Scientist: The target is a NETI motif-containing protein from Bacillales, possibly one domain of it: MRKRKEKQSDQPLKKKFIVGDHETLTQCLERMKREGYTPVRRTEKPIFRETSKGPACIGSQCILEGRRMP

The starting design is an antibody Fv: VH: EVQLQQSGPELVKPGASVKISCKASGYTFTSHLINWVKQSPEKSLEWIGEMLPSLEYVTYNQNFKAKATLTVDQSSSTAYMQLKSLTSEDSAVYYCAREGYDDDSDEFKGFDVWGTGTTVTVSS VL: DIQMTQSPASLSASVGATVTITCRTSENIENQLAWYQQRQGKSPQLLVYAASNLADGVPSRFSGSGSGTQYSLKINSLQSEDVARYYCQHGGSAPPTFGGGTQLEIK

Backbone model:
């Protein structure tokens, strides 16, 4: 097996993955694993847009934080 | 006051299974990883795995994949570890531990709260 | 897996002394290192995280330092309650691994 030290030194220790509009939570987790990360935190951020009646919540963004795997 | 209260000592026979509980209090259970650690005289401290309760997502140490199963009950803020097919080599003190977290930092925060420990003794 | 080599395995020092425990890693862990104290019969307690940050409630006579593959825990003005076993741990990647421990005694 090739040494992974050089490739691992080029990757950040932690990385945020935004769950895409056309992506399930499970699909995002699989994408994280393929990129060499495991999830360490889940955050939901509300999304607001300015309207004529002030800011309105139009949805939420799910963000998964990953820790680099060896 | 953040606490991790573990279930009491277990004396079991070889081949049996045991399920250790770790009840969290004093913080939002789903906001932190729960880690499990084995402490034995011969190998000192060994990481068994981590559980992210908000996703019920588990990452195991390869050496423990066939031995341990990590679960949670989010409604009771309790983490569990089941150990199966016990042998004398599984006799140890087992800890659950919360991994620290800070919104503004990517740093490893360590295991900032440790459980009370559960002694498992496998009789020969 | 990242190998964590802790030294010395045991040490003995007088009250008031300064002691240093070292932790060498088999590869660069980018300061993702913690130190723990475990008193006899008790659970471990976090002393230092991210190599040099003192955990809440830990006396300022404890300090961590180092980078890359070499890290140290220093205890100034050693006190009798510091009798314990000390462990380093990396947590930058899975699996997080621990050093073998250092037993500290008062002579």
């Amino acid at each position: 097996m090739r040494k992974r030290k050089e490739k691992q030194s080029d990757q950040p220790l932690k990385k945020k993955f935004i769950v895409g509009d056309h992506e399930t939570l499970t699909q995002c987790l699989e994408r994280m694993k393929r990129e060499g990360y495991t999830p360490v935190r889940r955050t939901e951020k509300p999304i607001f847009r300015e309207t004529s009646k002030g800011p309105a919540c139009i949805g939420s963004q799910c963000i998964l934080e990953g820790r680099r795997m060896p | 006051e953040v606490q991790l209260q573990q279930s009491g000592p277990e004396l079991v026979k070889p081949g049996a299974s045991v399920k250790i509980s770790c009840k969290a209090s004093g913080y939002t259970f789903t906001s932190h990883l729960i880690n499990w650690v084995k402490q034995s005289p011969e190998k000192s401290l060994e990481w068994i795995g981590e559980m992210l309760p908000s996703l019920e997502y588990v990452t195991y140490n390869q050496n423990f994949k066939a031995k341990a199963t990590l679960t949670v009950d989010q409604s009771s803020s309790t983490a569990y570890m089941q150990l199966k097919s016990l042998t004398s080599e599984d006799s140890a003190v087992y800890y659950c531990a919360r991994e620290g977290y800070d919104d503004d930092s990517d740093e490893f925060k360590g295991f900032d709260v440790w459980g009370t420990g559960t002694t498992v003794t496998v009789s020969s | 897996d990242i190998q964590m080599t802790q030294s010395p395995a045991s040490l003995s020092a007088s009250v008031g002394a300064t002691v240093t425990i070292t932790c060498r890693t088999s590869e660069n862990i980018e300061n993702q290192l913690a130190w723990y104290q475990q008193r006899q019969g008790k659970s471990p307690q976090l002393l230092v995280y991210a190599a040099s940050n003192l955990a809440d409630g830990v006396p300022s006579r404890f300090s961590g330092s180092g980078s890359g593959t070499q890290y140290s825990l220093k205890i100034n003005s050693l006190q009798s309650e510091d009798v314990a076993r000390y462990y380093c741990q990396h947590g930058g990647s899975a699996p997080p691994t621990f050093g073998g421990g250092t037993q500290l005694e008062i002579k």

How does it sit?

Colleague: All binding effects and structures here are computer predictions, not measurements. Numbering is sequential along each chain, and residues without VH or VL belong to the target. VH Leu33, Leu52 and Leu55 cover the strand around Pro39 and Val40. VH Glu50 and Glu99 form salt bridges with Arg67, while VL reaches Leu13, Arg68 and Pro70.

Scientist: VH Leu55 rests against Leu25, Pro39 and Arg42. What does leucine 55 to isoleucine do?

Colleague: Predicted affinity is essentially unchanged, so the starting design remains the baseline. Isoleucine keeps those contacts and adds Leu29, suggesting that either branching pattern suits this largely nonpolar patch.

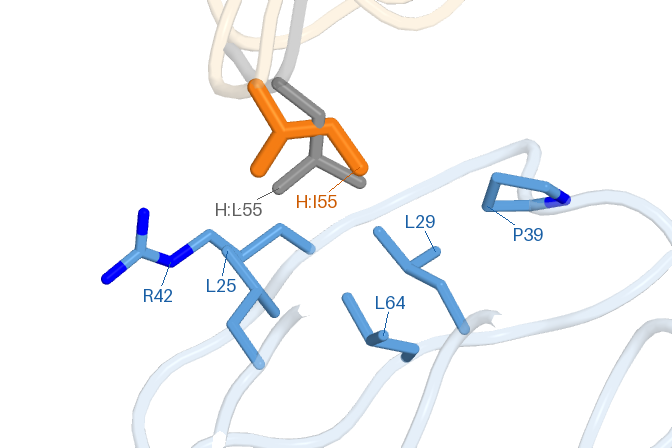
VH leucine 55 to isoleucine near Leu25, Leu29, Pro39 and Arg42, with the old side chain gray, the new orange and target residues blue. The close-ups each come from a single predicted structure, whose polar contacts are dashed; the description keeps to bonds found in a majority of the models.

Scientist: VL Pro96 has no lasting target contact. How about proline 96 to phenylalanine?

Colleague: Predicted affinity rises, and this mutant becomes the baseline. The ring lies against Arg67, plausibly because an aromatic face suits arginine's flat, charged group. VH Tyr101 also gains a hydrogen bond to Glu65, and VH Asp106 no longer crowds that like charge, though contacts with Leu13 and Leu29 are lost elsewhere.

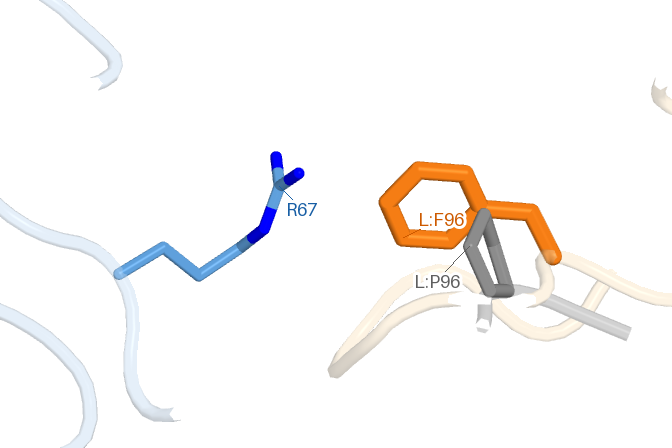
VL proline 96 to phenylalanine, beside Arg67.

Scientist: VH Tyr57 touches Pro39. And tyrosine 57 to phenylalanine?

Colleague: The prediction hardly moves, and the baseline stays. The ring still meets Pro39, so the hydroxyl seems dispensable.

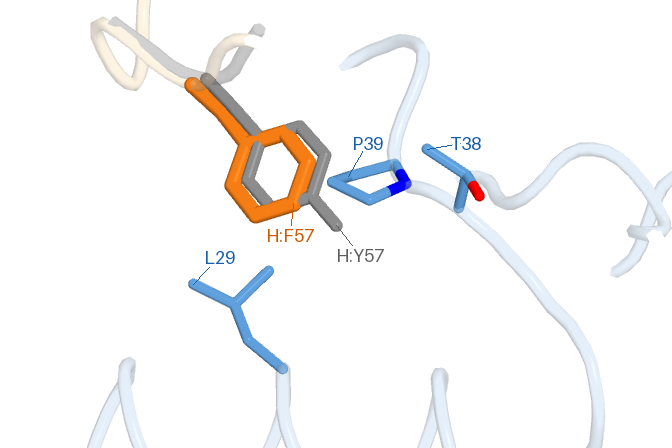
VH tyrosine 57 to phenylalanine, near Leu29, Thr38 and Pro39.

Scientist: VL Gln32 only grazes Leu13. What about glutamine 32 to leucine?

Colleague: That mutant is predicted to bind worse. Leucine makes fuller contact with Leu13, normally a good match, so the contacts don't explain the loss.

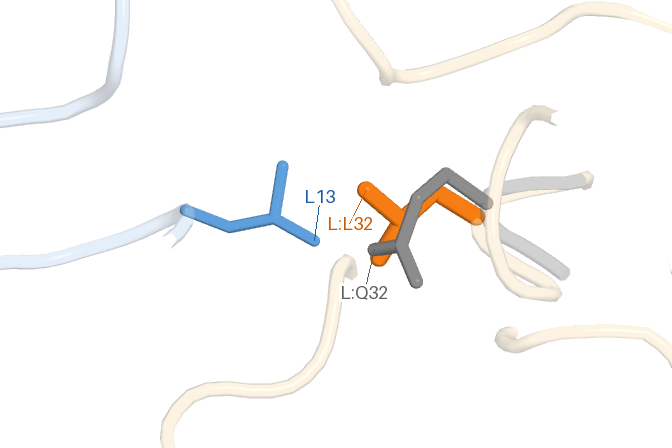
VL glutamine 32 to leucine, beside Leu13.

Scientist: VH Leu52 lies across Pro39, Val40 and Arg41. What happens with leucine 52 to tryptophan?

Colleague: Predicted affinity falls sharply. The complex cannot be modelled reliably; the double ring may be too bulky against this strand.

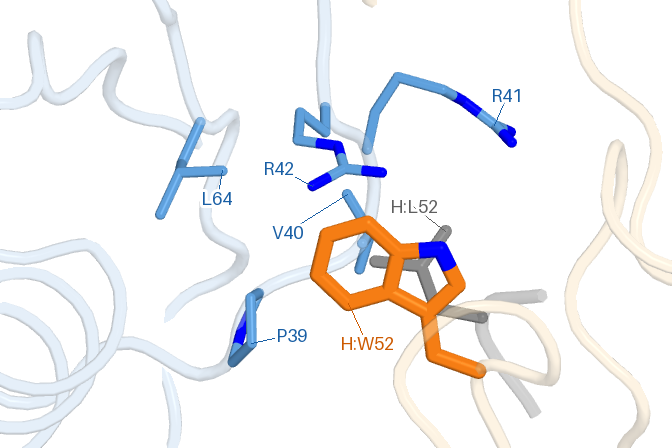
VH leucine 52 to tryptophan, near Pro39, Val40, Arg41 and Arg42.

Scientist: Take VH serine 54 to glutamine with VH tyrosine 101 to aspartate. The serine touches Arg42, with a backbone hydrogen bond; the tyrosine leans on Arg41 and hydrogen-bonds to Glu65.

Colleague: Together they give a predicted loss. Glutamine bonds to Arg42's backbone and aspartate forms a salt bridge with Arg41, but the Glu65 bond goes, as does VH Ser31's backbone bond to Arg41. Losing the tyrosine may matter, though neither substitution is isolated.

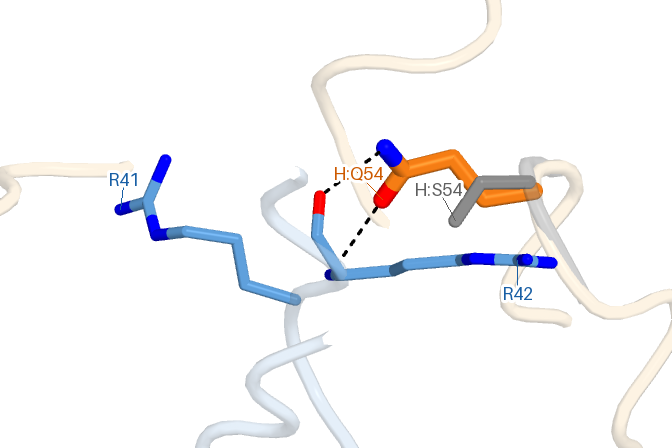
VH serine 54 to glutamine, near Arg41 and Arg42.

Scientist: VL Ser93 sits against Pro70. How does serine 93 to asparagine fare?

Colleague: Predicted affinity falls. Asparagine still touches Pro70, and VH Asp106 gains contact with Lys14, so the cause is unclear.

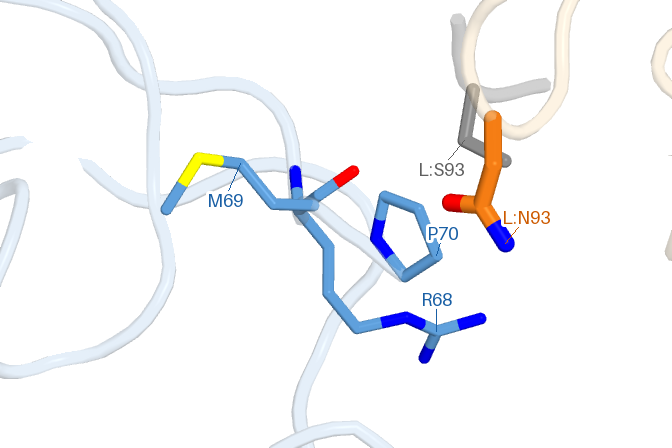
VL serine 93 to asparagine, near Arg68, Met69 and Pro70.

Scientist: VH Leu33 contacts Val40. What about leucine 33 to tryptophan?

Colleague: The predicted loss is large, with no dependable binding arrangement. Leucine's size and shape probably fit Val40 in a way tryptophan's cannot.

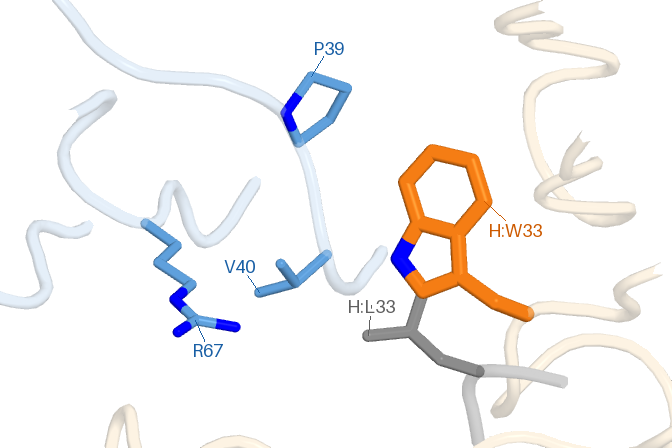
VH leucine 33 to tryptophan, near Pro39, Val40 and Arg67.

Scientist: And VH leucine 33 to serine with VL serine 93 to arginine, changing the residues against Val40 and Pro70?

Colleague: The pair is predicted to bind far worse, and its placement is uncertain. Serine would leave Val40 less covered, while arginine would bring positive charge near Arg68. Either could contribute.

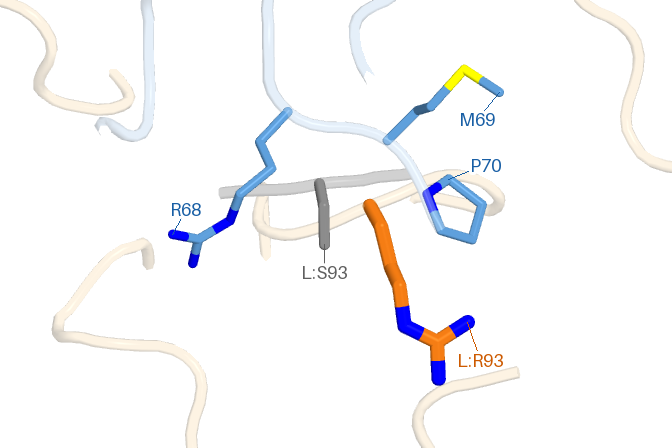
VL serine 93 to arginine, near Arg68, Met69 and Pro70.

Scientist: Suppose VH leucine 52 to glutamine accompanies VH serine 54 to aspartate. The old residues span Pro39 through Arg42.

Colleague: Predicted affinity holds about level, so the baseline stays. Glutamine touches Val40 and hydrogen-bonds to its backbone, while aspartate forms a salt bridge with Arg42. These may offset the lost leucine contacts and VH Ser31's lost bond to Arg41.

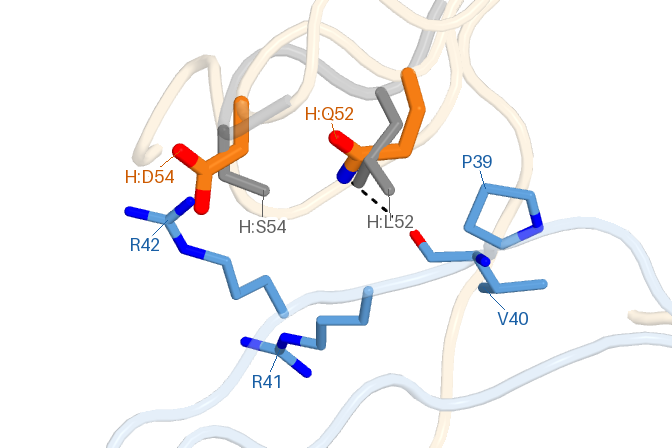
VH leucine 52 to glutamine and serine 54 to aspartate, along Pro39, Val40, Arg41 and Arg42.

Scientist: Back at VL Gln32, which brushes Leu13, what does glutamine 32 to glutamate do?

Colleague: It brings a large predicted loss. A salt bridge to Lys14 forms, but VH Asp106 again approaches Glu65 and VH Ser31 loses its Arg41 bond. The added charge may shift the interface unfavorably. With leucine also losing, this site seems to prefer a neutral, polar side chain.

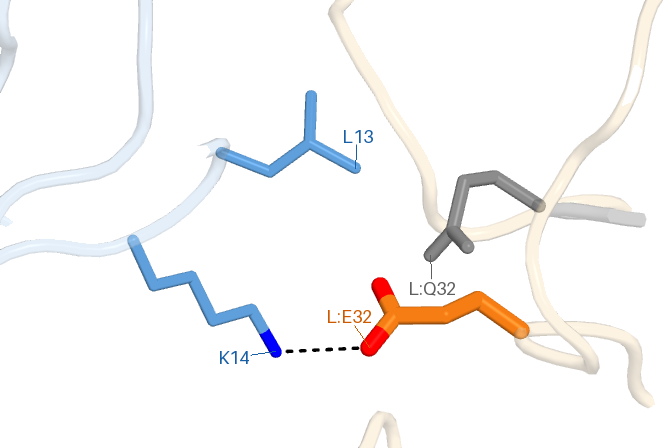
VL glutamine 32 to glutamate, near Leu13 and Lys14.

Scientist: What about VH leucine 33 to lysine, at the Val40 contact?

Colleague: Predicted affinity falls steeply, and no trustworthy arrangement emerges. Lysine would put charge beside nonpolar Val40 and near positive Arg67. Every replacement tried here is consistent with a need for a medium-sized hydrophobic residue.

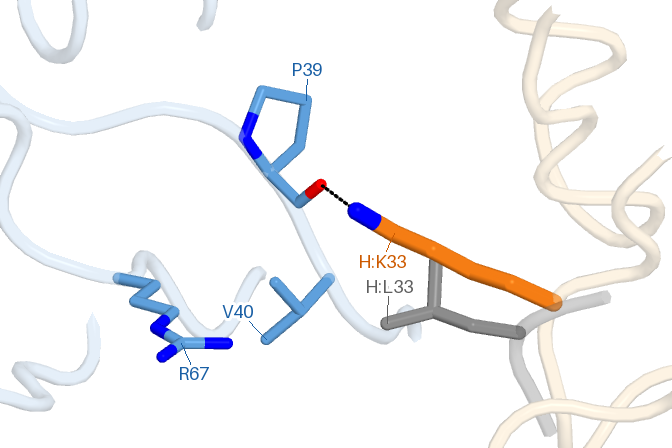
VH leucine 33 to lysine, near Pro39, Val40 and Arg67.

Scientist: VH Lys109 makes no stable target contact. And lysine 109 to glutamine?

Colleague: This mutant is predicted to bind better and becomes the baseline. Glutamine also stays off the target, but VH Asp103, in the same loop, gains a salt bridge with Lys16 while nearing like-charged Glu65. Removing the positive charge may reposition the loop or ease repulsion from this basic target.

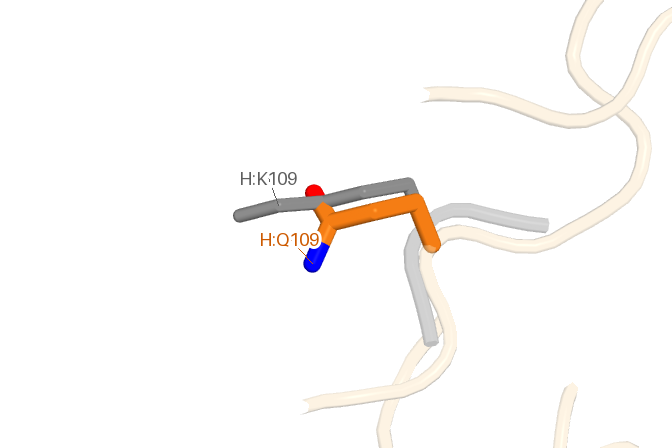
VH lysine 109 to glutamine, with no target residue close enough to draw.

Scientist: Consider VH serine 31 to valine with VH leucine 55 to alanine. The serine has that backbone bond to Arg41; the leucine covers Leu25, Pro39 and Arg42.

Colleague: They are predicted to bind much worse. Valine only skims Arg41, alanine has no persistent contact, and the Lys16 salt bridge disappears. Uncovering the nonpolar patch is a plausible cause, but the substitutions cannot be separated.

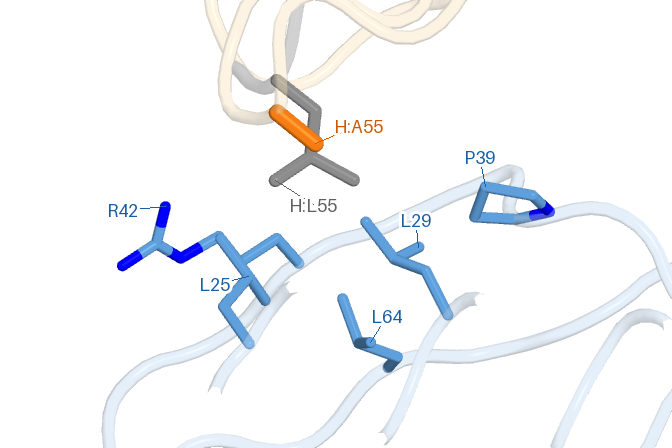
VH leucine 55 to alanine, near Leu25, Leu29, Pro39 and Arg42.

Scientist: What about VH tyrosine 57 to phenylalanine with VL glycine 92 to leucine? The tyrosine meets Pro39; the glycine just brushes Arg67 and Arg68.

Colleague: There is a predicted gain, and both enter the baseline. Phenylalanine touches Thr38 and Pro39, leucine lightly touches Leu13 and both arginines, and VH Glu99 loses its Arg67 salt bridge. Phenylalanine alone was neutral on an earlier baseline, which hints at the leucine or the combination, though such light contacts explain little.

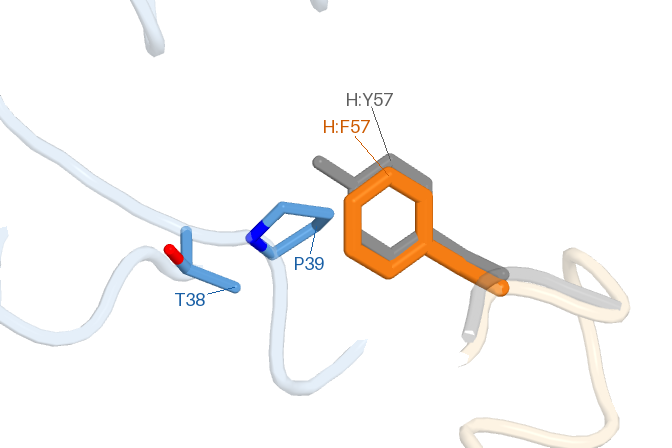
VH tyrosine 57 to phenylalanine, beside Thr38 and Pro39.

Scientist: And VH leucine 52 to isoleucine with VH tyrosine 101 to lysine? The leucine spans Pro39 to Arg41; the tyrosine touches Arg41 and Glu65, hydrogen-bonding to the latter.

Colleague: Predicted affinity falls a long way, leaving the complex poorly defined. Lysine could be repelled by Arg41, or isoleucine's branching could fit the strand badly; neither is tested alone.

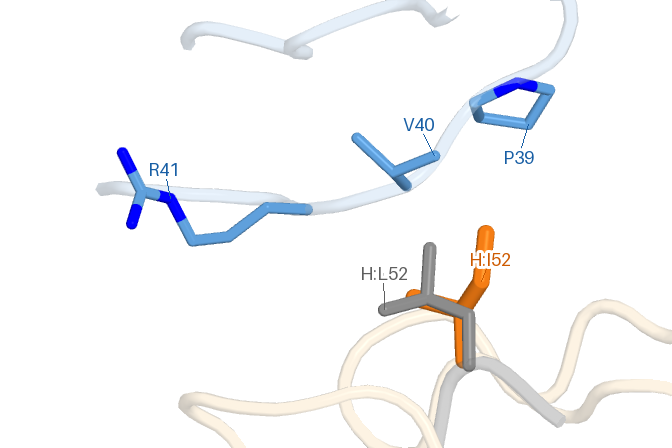
VH leucine 52 to isoleucine, near Pro39, Val40 and Arg41.

Scientist: Which design comes out best?

Colleague: The one carrying VH Phe57 and Gln109 with VL Leu92 and Phe96. It is predicted to bind far better than the start, with moderate confidence in its interface.

Its sequence is: VH: EVQLQQSGPELVKPGASVKISCKASGYTFTSHLINWVKQSPEKSLEWIGEMLPSLEFVTYNQNFKAKATLTVDQSSSTAYMQLKSLTSEDSAVYYCAREGYDDDSDEFQGFDVWGTGTTVTVSS VL: DIQMTQSPASLSASVGATVTITCRTSENIENQLAWYQQRQGKSPQLLVYAASNLADGVPSRFSGSGSGTQYSLKINSLQSEDVARYYCQHGLSAPFTFGGGTQLEIK

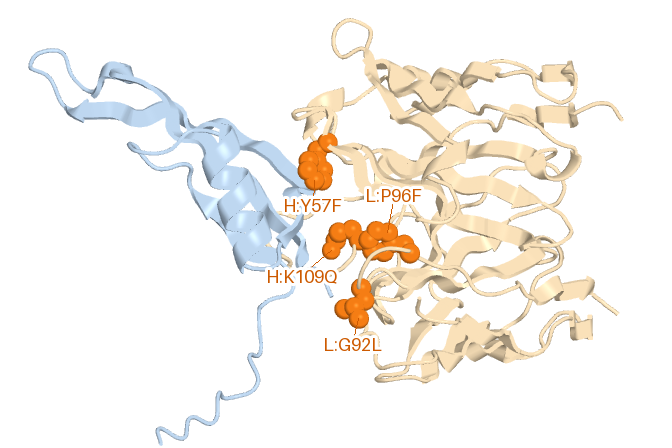
The final complex, with the target pale blue, the binder pale orange and side chains differing from the start as orange spheres.

Scientist: So what does this target want?

Colleague: The predictions favor medium-sized hydrophobic side chains over Val40, Pro39 and Leu25: leucine at VH 33 and 52, and leucine or isoleucine at VH 55. Glutamine is tolerated at VH 52 alongside VH Asp54. Aromatic rings suit VH 57 at Pro39, VH 101 at Arg41 and Glu65, and VL 96 at Arg67. VH Glu50, VH Asp103 and VL Glu30 supply acidic partners for Arg67, Lys16 and Arg68, and neutral glutamine is preferred to lysine at VH 109.

They favor keeping VL Gln32 and Ser93, and avoiding tryptophan at VH 33 or 52 and lysine at VH 33. A new salt bridge alone is no assurance of a predicted gain.